The binder covers a stretch of β-sheet on the lipopolysaccharide export system protein LptA from Aquabacterium, where an exposed strand edge lies beside a mix of hydrophobic and polar side chains. All structures and outcomes here are computed rather than measured, with each substitution judged by how a predictive model rates the interface.

Target sequence: MVWLAGALLVHSVALADKSDRAQPVVFAADAARVDEAKRVNILTGNVELTKGTMLIRAERVEVRQNPDGTQTATATGGRGGRSYFKQKREGMDEVIEGEAEKIVYEGRDDTVNFTTRAEMRRLTAGAKTDEVNGQAIRYDNKSAVYQVMGAPSDGGKPAGRVKGVITPRASEPAAATTGTGAGR

Starting binder, a 93-residue miniprotein: SRIDVSLDANTLMTLAIKALAALRSPNGEIPDDRSGGSLSFTLDPGPPTAEEQARQVAAQLPDASPEQRQAVVDDFVRLVERRRERREREARQ

Structure prediction before any mutation:
Amino acid sequence: MVWLAGALLVHSVALADKSDRAQPVVFAADAARVDEAKRVNILTGNVELTKGTMLIRAERVEVRQNPDGTQTATATGGRGGRSYFKQKREGMDEVIEGEAEKIVYEGRDDTVNFTTRAEMRRLTAGAKTDEVNGQAIRYDNKSAVYQVMGAPSDGGKPAGRVKGVITPRASEPAAATTGTGAGR
Amino acid sequence: SRIDVSLDANTLMTLAIKALAALRSPNGEIPDDRSGGSLSFTLDPGPPTAEEQARQVAAQLPDASPEQRQAVVDDFVRLVERRRERREREARQ
Repeated sequence: MVWLAGALLVHSVALADKSDRAQPVVFAADAARVDEAKRVNILTGNVELTKGTMLIRAERVEVRQNPDGTQTATATGGRGGRSYFKQKREGMDEVIEGEAEKIVYEGRDDTVNFTTRAEMRRLTAGAKTDEVNGQAIRYDNKSAVYQVMGAPSDGGKPAGRVKGVITPRASEPAAATTGTGAGR
Repeated sequence: SRIDVSLDANTLMTLAIKALAALRSPNGEIPDDRSGGSLSFTLDPGPPTAEEQARQVAAQLPDASPEQRQAVVDDFVRLVERRRERREREARQ
């Protein structure tokens, strides 16, 4: 069925060709260098890296090639000592934002990992609907599912607590298993 | 393939960084970060050959002559070949 020719003049063009995976990488920084032995590109100073709607801001970003040809981008530092991530979800008026001292985008899994003073927010039509805080947040781009982790308990030291505000959504199947980490 | 596209994207970033450094410092040293502006590049791995990809990056270099842009393309092709040869050697060990 060639729905592209009829029903999709509006729909298919907007979604299929505009996905973040299909967009060029745009980067800007104050300085950059290459570590050829490690095959790492290093960007420093007011770093902005975009791919479609995905935006990373940091003081330092390292981009390396994985053995399977995908890439890993590691962001550290920035305003308030934290790096920043933003991405719009395809086909929805929904934006995911996050901050952490370290943010790792793993191309192998298409996941984003926020580590240390981690915070993630979901905005729908400009209004914040979710906010979570913890020591680590893993966001899976394919499923739009996130997991929030605090520090483990060791019996002699209080465990870090996961805190967040979660707005119920019928289409988010895994949020109920990780959404108990109320933050603030 | 996915491997080729992913390798090309990271390799394009390497090309852009090395090409800009060579233009700002003919002896290959990293230029002064106070040179009056940030660097910025758009990396599109869509073209089917390394040479075409290199031309797109070279077009983004400020104040480069046609000869300098061609040199960037030639250096990129050599870089791609060196990375391929290194990978083959490591795979045989």

At the start, the binder's second strand pairs with the backbone of target Val25, Phe27 and Ala29, while its first helix lies across target Val34 and Asn41. Every substitution is in the binder and is made on the best design so far.

## Candidate 1: position 83

In the third helix, p.Arg83His gives a predicted loss. The arginine forms a salt bridge with target Glu36, whereas the variant cannot be placed reliably on the target. Histidine, shorter and mostly neutral, is probably a poor partner for that carboxylate.

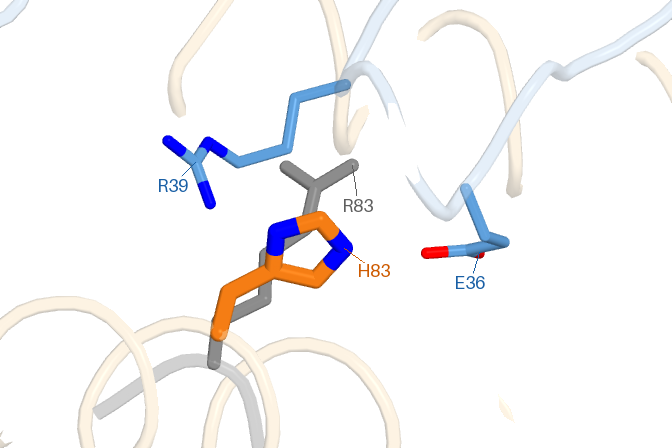
p.Arg83His, overlaid on the earlier pose, with the old side chain gray, the new one orange, and target Glu36 and Arg39 blue. In every panel, a dashed line is a polar contact in that particular model; the description keeps to bonds found in a majority of the models.

## Candidate 2: position 41

Predicted binding is weaker with p.Phe41Leu. This second-strand phenylalanine meets target Phe27 through both backbone hydrogen bonding and packing. With leucine the docking becomes uncertain, suggesting that the broad ring matters.

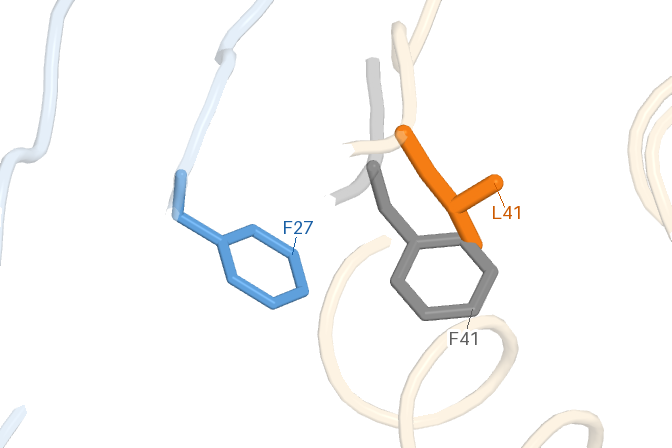
p.Phe41Leu beside target Phe27.

## Candidate 3: position 41

The substitution p.Phe41Ala is predicted to destabilize the complex, and no dependable arrangement emerges. Alanine has the same backbone groups but only a methyl to offer target Phe27, so the ability to pair strands seems insufficient on its own.

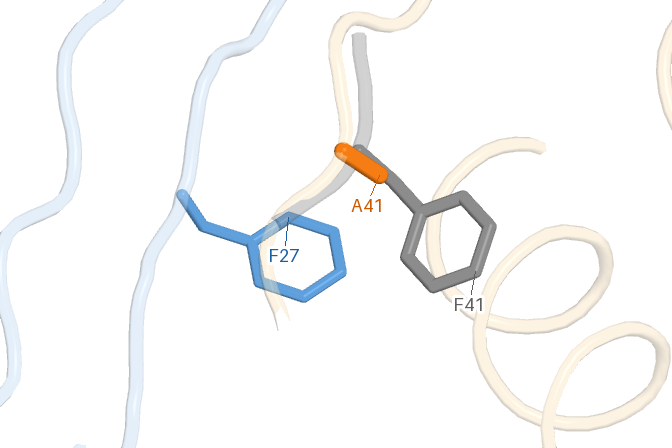
p.Phe41Ala beside target Phe27.

## Candidate 4: position 86

With p.Arg86Leu in the third helix, predicted binding is essentially unchanged, and the starting design stays. Leucine removes a positive charge near target Arg39 but finds no lasting contact, and binder Arg83 loses its salt bridge to target Glu36. The effects may cancel.

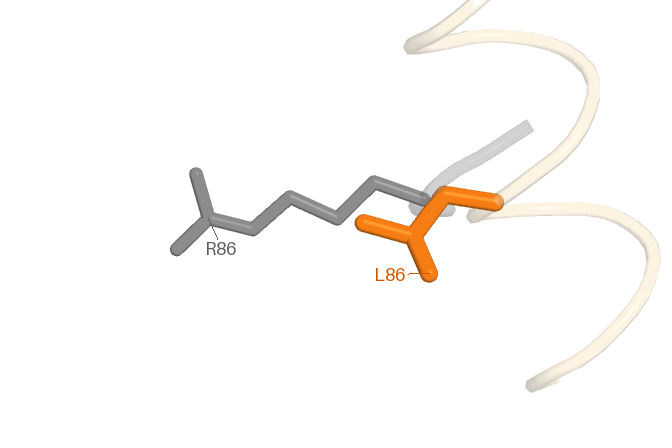
p.Arg86Leu, with the old binder overlaid on the new pose and no target residue near enough to draw.

## Candidate 5: position 39

In the second strand, p.Leu39Met is predicted to be neutral and is not kept. Methionine preserves the backbone bond to target Ala29 and the packing against target Phe27 and Ala31, while trading packing on Ala29 for Ala32. Either hydrophobic chain appears to fit.

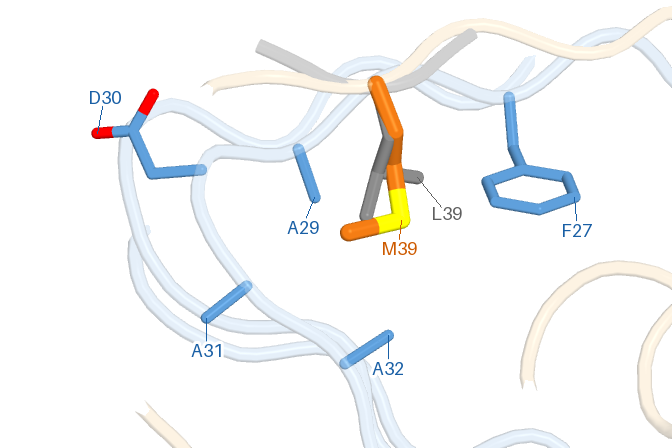
p.Leu39Met among target Phe27 and Ala29 through Ala32.

## Candidate 6: positions 17, 42 and 43

Together, p.Ile17Val, p.Thr42Val and p.Leu43Phe produce a large predicted loss. Beforehand, the helical Ile17 rests on target Ala32, Arg33, Val34 and Asn41. In the binder's strand, Thr42 touches target Val26, and Leu43 covers target Val25 and Phe27. The variant has no convincing placement. A gap at 17 or crowding at 43 is plausible, but the causes cannot be separated.

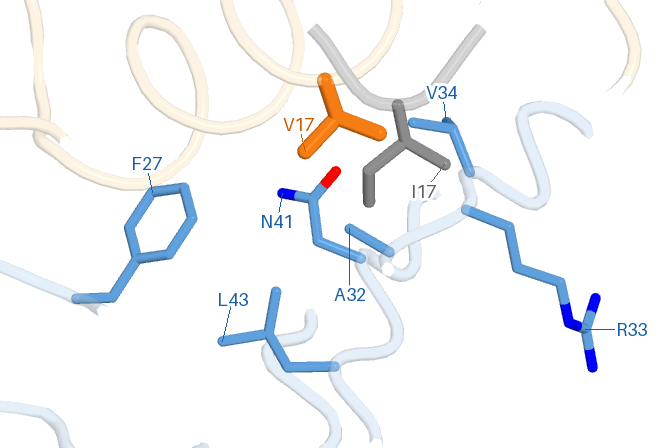
p.Ile17Val near target Ala32, Arg33, Val34 and Asn41.

## Candidate 7: position 44

The loop substitution p.Asp44Gly is expected to reduce affinity. Aspartate leans against target Pro24, and with glycine the binder's position is unresolved. Removing the side chain and freeing the backbone may fray the end of the adjoining strand.

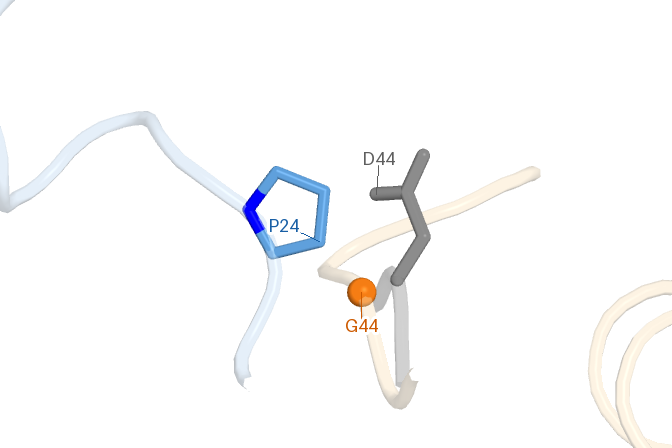
p.Asp44Gly, overlaid on the earlier pose, near target Pro24.

## Candidate 8: position 13

Predicted binding is much weaker with p.Met13Asn. Methionine reaches from the first helix to target Phe27, Asn41 and Val63, while the variant yields no trustworthy complex. A short polar amide probably cannot fill this largely hydrophobic site, and is costly to take out of water.

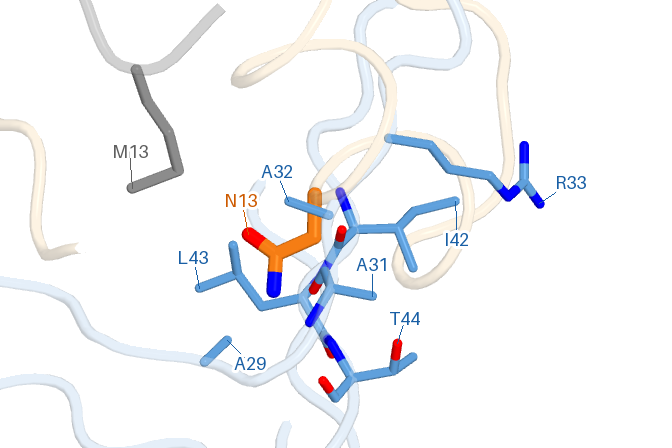
p.Met13Asn, overlaid on the earlier pose, with target residues including Ala31, Ala32 and Leu43.

## Candidate 9: position 35

In the first strand, p.Ser35Val is predicted to stabilize the complex and becomes part of the best design so far. Serine has no persistent contact, but valine packs against target Ala32 and pairs with its backbone. Binder Asp33 also gains backbone pairing and packing with target Val34, and binder Met13 reaches target Leu43. Valine's β-branched side chain favors extended backbones, which may align this segment with the target's edge.

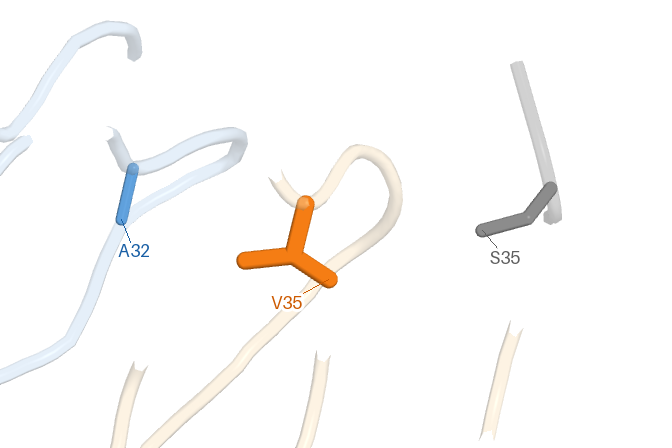
p.Ser35Val beside target Ala32, with the old binder overlaid on the new pose.

## Candidate 10: positions 2, 8 and 9

Combining p.Arg2Pro, p.Asp8Gly and p.Ala9Arg brings a predicted loss relative to candidate 9. Position 2 has no stable contact either way, and glycine gives up the loop's hydrogen bond to target Gln65. Arginine, on the first helix, retains alanine's contact with target Val25 and bonds to the backbone of target Arg21 and Gln23, but approaches the positive target Lys51. Binder Met13 and Leu39 also lose some packing. New hydrogen bonds evidently need not mean a net improvement.

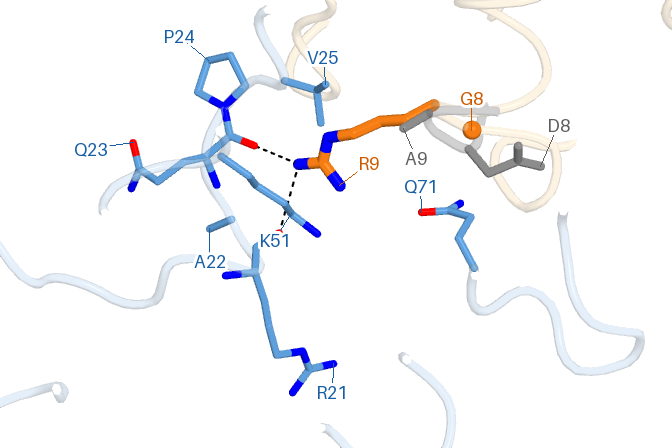
p.Ala9Arg and p.Asp8Gly near target Arg21, Gln23, Val25, Lys51 and Gln71.

## Candidate 11: position 41

Now made alongside binder Val35, p.Phe41Leu is expected to reduce affinity. This time leucine keeps both backbone pairing and packing with target Phe27, although binder Leu39 no longer packs against target Ala29. The ring may help seat neighboring parts of the strand.

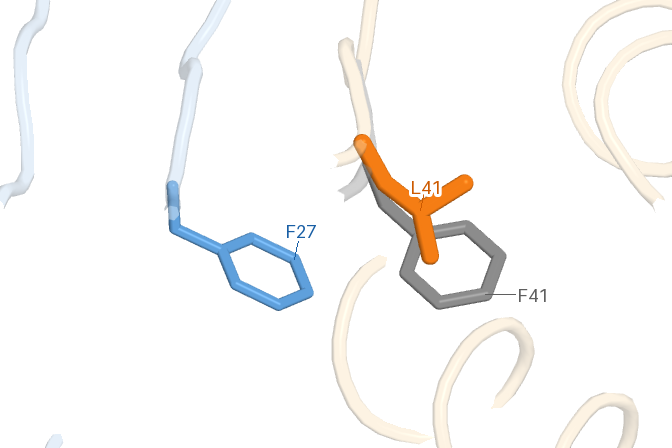
p.Phe41Leu opposite target Phe27.

## Candidate 12: positions 10, 33 and 35

A large predicted loss follows p.Asn10Lys, p.Asp33Gln and p.Val35Thr. Binder Asn10 hydrogen-bonds to target Asn41 and the backbone of target Arg39, while binder Asp33 and Val35 pair with target Val34 and Ala32. The variant cannot be docked with confidence. Lysine brings charge into a close-packed site and threonine makes a hydrophobic contact more polar, but any of the substitutions could be responsible.

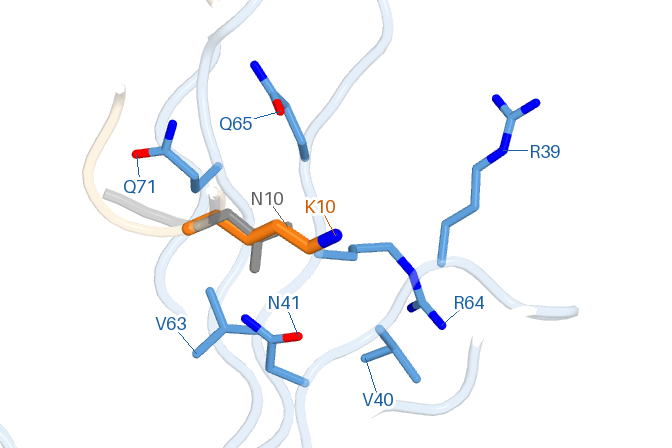
p.Asn10Lys among target Arg39, Asn41, Val63, Gln65 and Gln71.

## Candidate 13: position 38

Predicted binding is stronger with p.Ser38Tyr, which is carried forward with binder Val35. In the loop before the second strand, serine only grazes target Ala29 and Asp30, whereas tyrosine lies against target Ala28. That small alanine plausibly leaves room for a ring to cover it. Elsewhere, binder Asp8 gains packing against target Gln65.

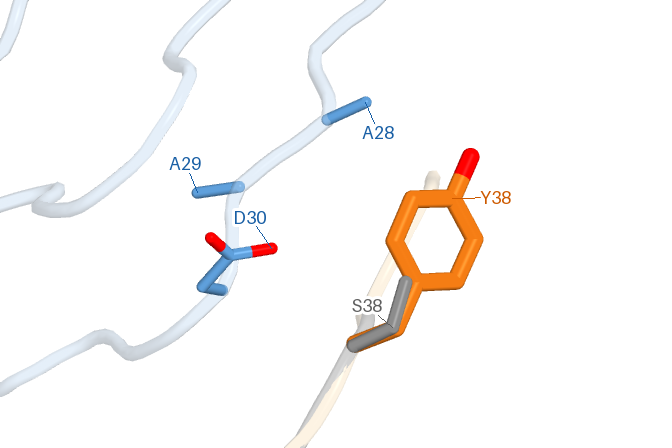
p.Ser38Tyr beside target Ala28, Ala29 and Asp30.

## Candidate 14: positions 8, 34 and 83

The set p.Asp8Glu, p.Arg34Pro and p.Arg83Lys is predicted to destabilize the complex relative to candidate 13. Glutamate merely brushes target Gln65, where aspartate forms a hydrogen bond, and lysine loses arginine's salt bridge to target Glu36. Proline still touches target Arg33, but binder Asp33 lets go of target Val34, and binder Ala9 of target Val25. Proline may distort the first strand, though its share is unknown.

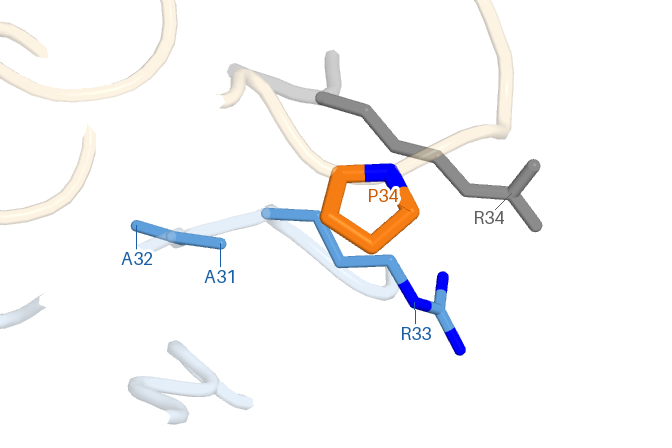
p.Arg34Pro near target Ala31, Ala32 and Arg33.

## Candidate 15: positions 41, 42 and 44

Introducing p.Phe41Trp, p.Thr42Phe and p.Asp44Trp is expected to reduce affinity sharply. The original residues meet target Phe27, Val26 and Pro24, respectively, while the variant has no reliable binding geometry. So much added bulk may keep the strands from pairing.

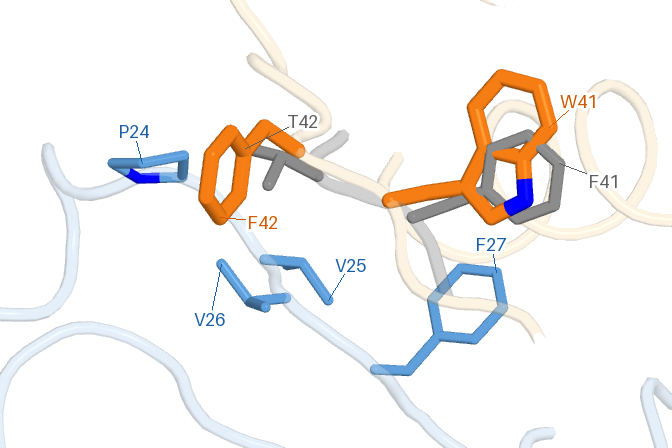
p.Phe41Trp and p.Thr42Phe along target Pro24 through Phe27.

## Candidate 16: position 41

With binder Val35 and Tyr38 in place, p.Phe41Leu causes a large predicted loss. Leucine maintains pairing and packing with target Phe27, but binder Ser40 loses its hydrogen bond to that residue's backbone, and binder Lys18 stops touching target Val34. These modest shifts do not fully explain the size of the loss.

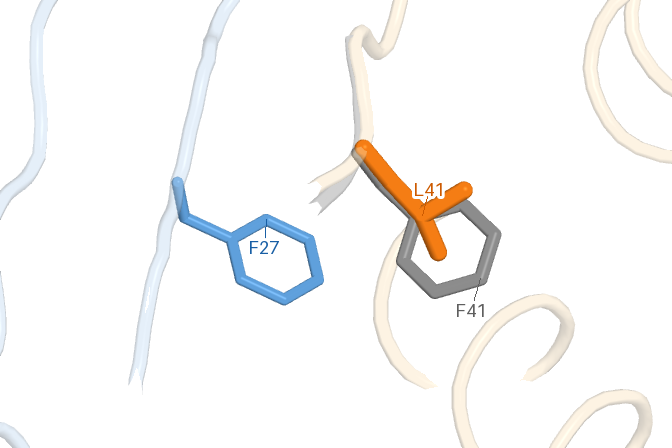
p.Phe41Leu next to target Phe27.

## Candidate 17: positions 10, 11 and 34

Jointly, p.Asn10Tyr, p.Thr11Asp and p.Arg34Tyr are expected to enhance affinity, and all are kept. On the first helix, tyrosine gives up asparagine's side-chain bond to target Asn41 and its contact with target Arg64, but retains the backbone bond to Asn41. It adds hydrogen bonds to the backbone of target Arg39 and Val40, and spreads across those residues and target Asn41, Val63, Gln65 and Gln71.

Binder position 11 loses a glancing contact with target Gln65, and binder Asp8 stops packing there. Binder Tyr34 rests on target Arg33 as arginine did, without the like charge. Both wider packing and reduced repulsion could contribute, and neither is tested alone.

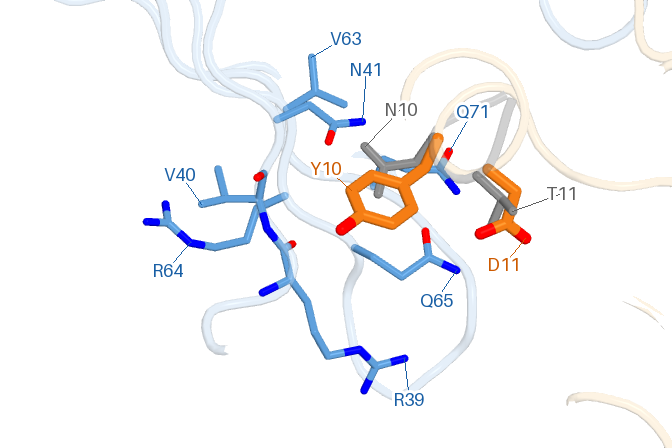
p.Asn10Tyr and p.Thr11Asp near target Arg39, Val40, Asn41, Val63 and Gln65.

## Candidate 18: position 9

Compared with candidate 17, p.Ala9Glu leaves predicted binding about the same and is not adopted. Glutamate keeps the first helix's contact with target Val25 and adds a salt bridge to target Lys51. The cost of desolvating and ordering the charged groups may offset their attraction.

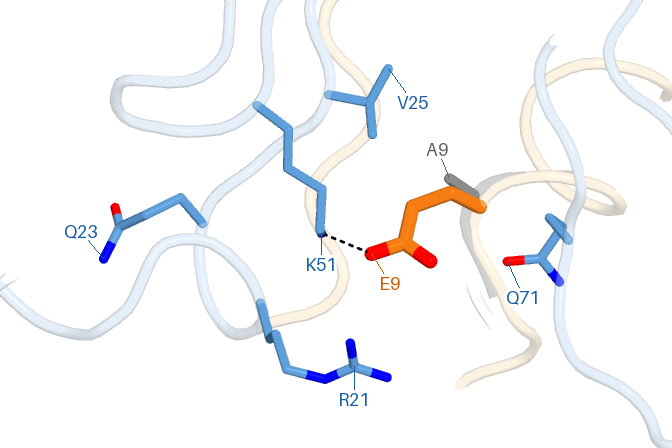
p.Ala9Glu with nearby target residues, including Val25 and Lys51.

## What the predictions favor

The best design overall is candidate 17, whose predicted binding is far stronger than the starting design's and whose interface is confidently modelled. It carries p.Asn10Tyr, p.Thr11Asp, p.Arg34Tyr, p.Ser35Val and p.Ser38Tyr.

Final sequence: SRIDVSLDAYDLMTLAIKALAALRSPNGEIPDDYVGGYLSFTLDPGPPTAEEQARQVAAQLPDASPEQRQAVVDDFVRLVERRRERREREARQ

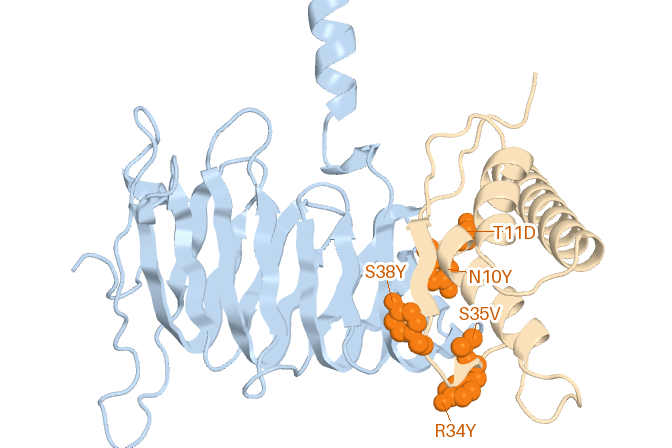
The final complex, with the target pale blue, the binder pale orange and side chains that differ from the start as orange spheres.

The predictions favor a binder that pairs along the target's edge from Val25 to Val34 and covers it with well-fitted side chains. On the binder, that means a strand-forming valine at 35, tyrosine at 38, leucine or methionine at 39, and phenylalanine at 41, where leucine falls short in every background tried. The first helix supplies a long hydrophobic residue at 13, backed by Ile17. Tyrosines at 10 and 34 are supported only as a group with Asp11.

The models argue against shrinking binder position 41, a short polar residue at 13, glycine at 44, histidine at 83, and several bulky aromatics added together along the second strand. Adding a salt bridge or removing a like charge at the rim brings no predicted gain in the single substitutions tried. The predicted gains come with longer backbone pairing and broader packing.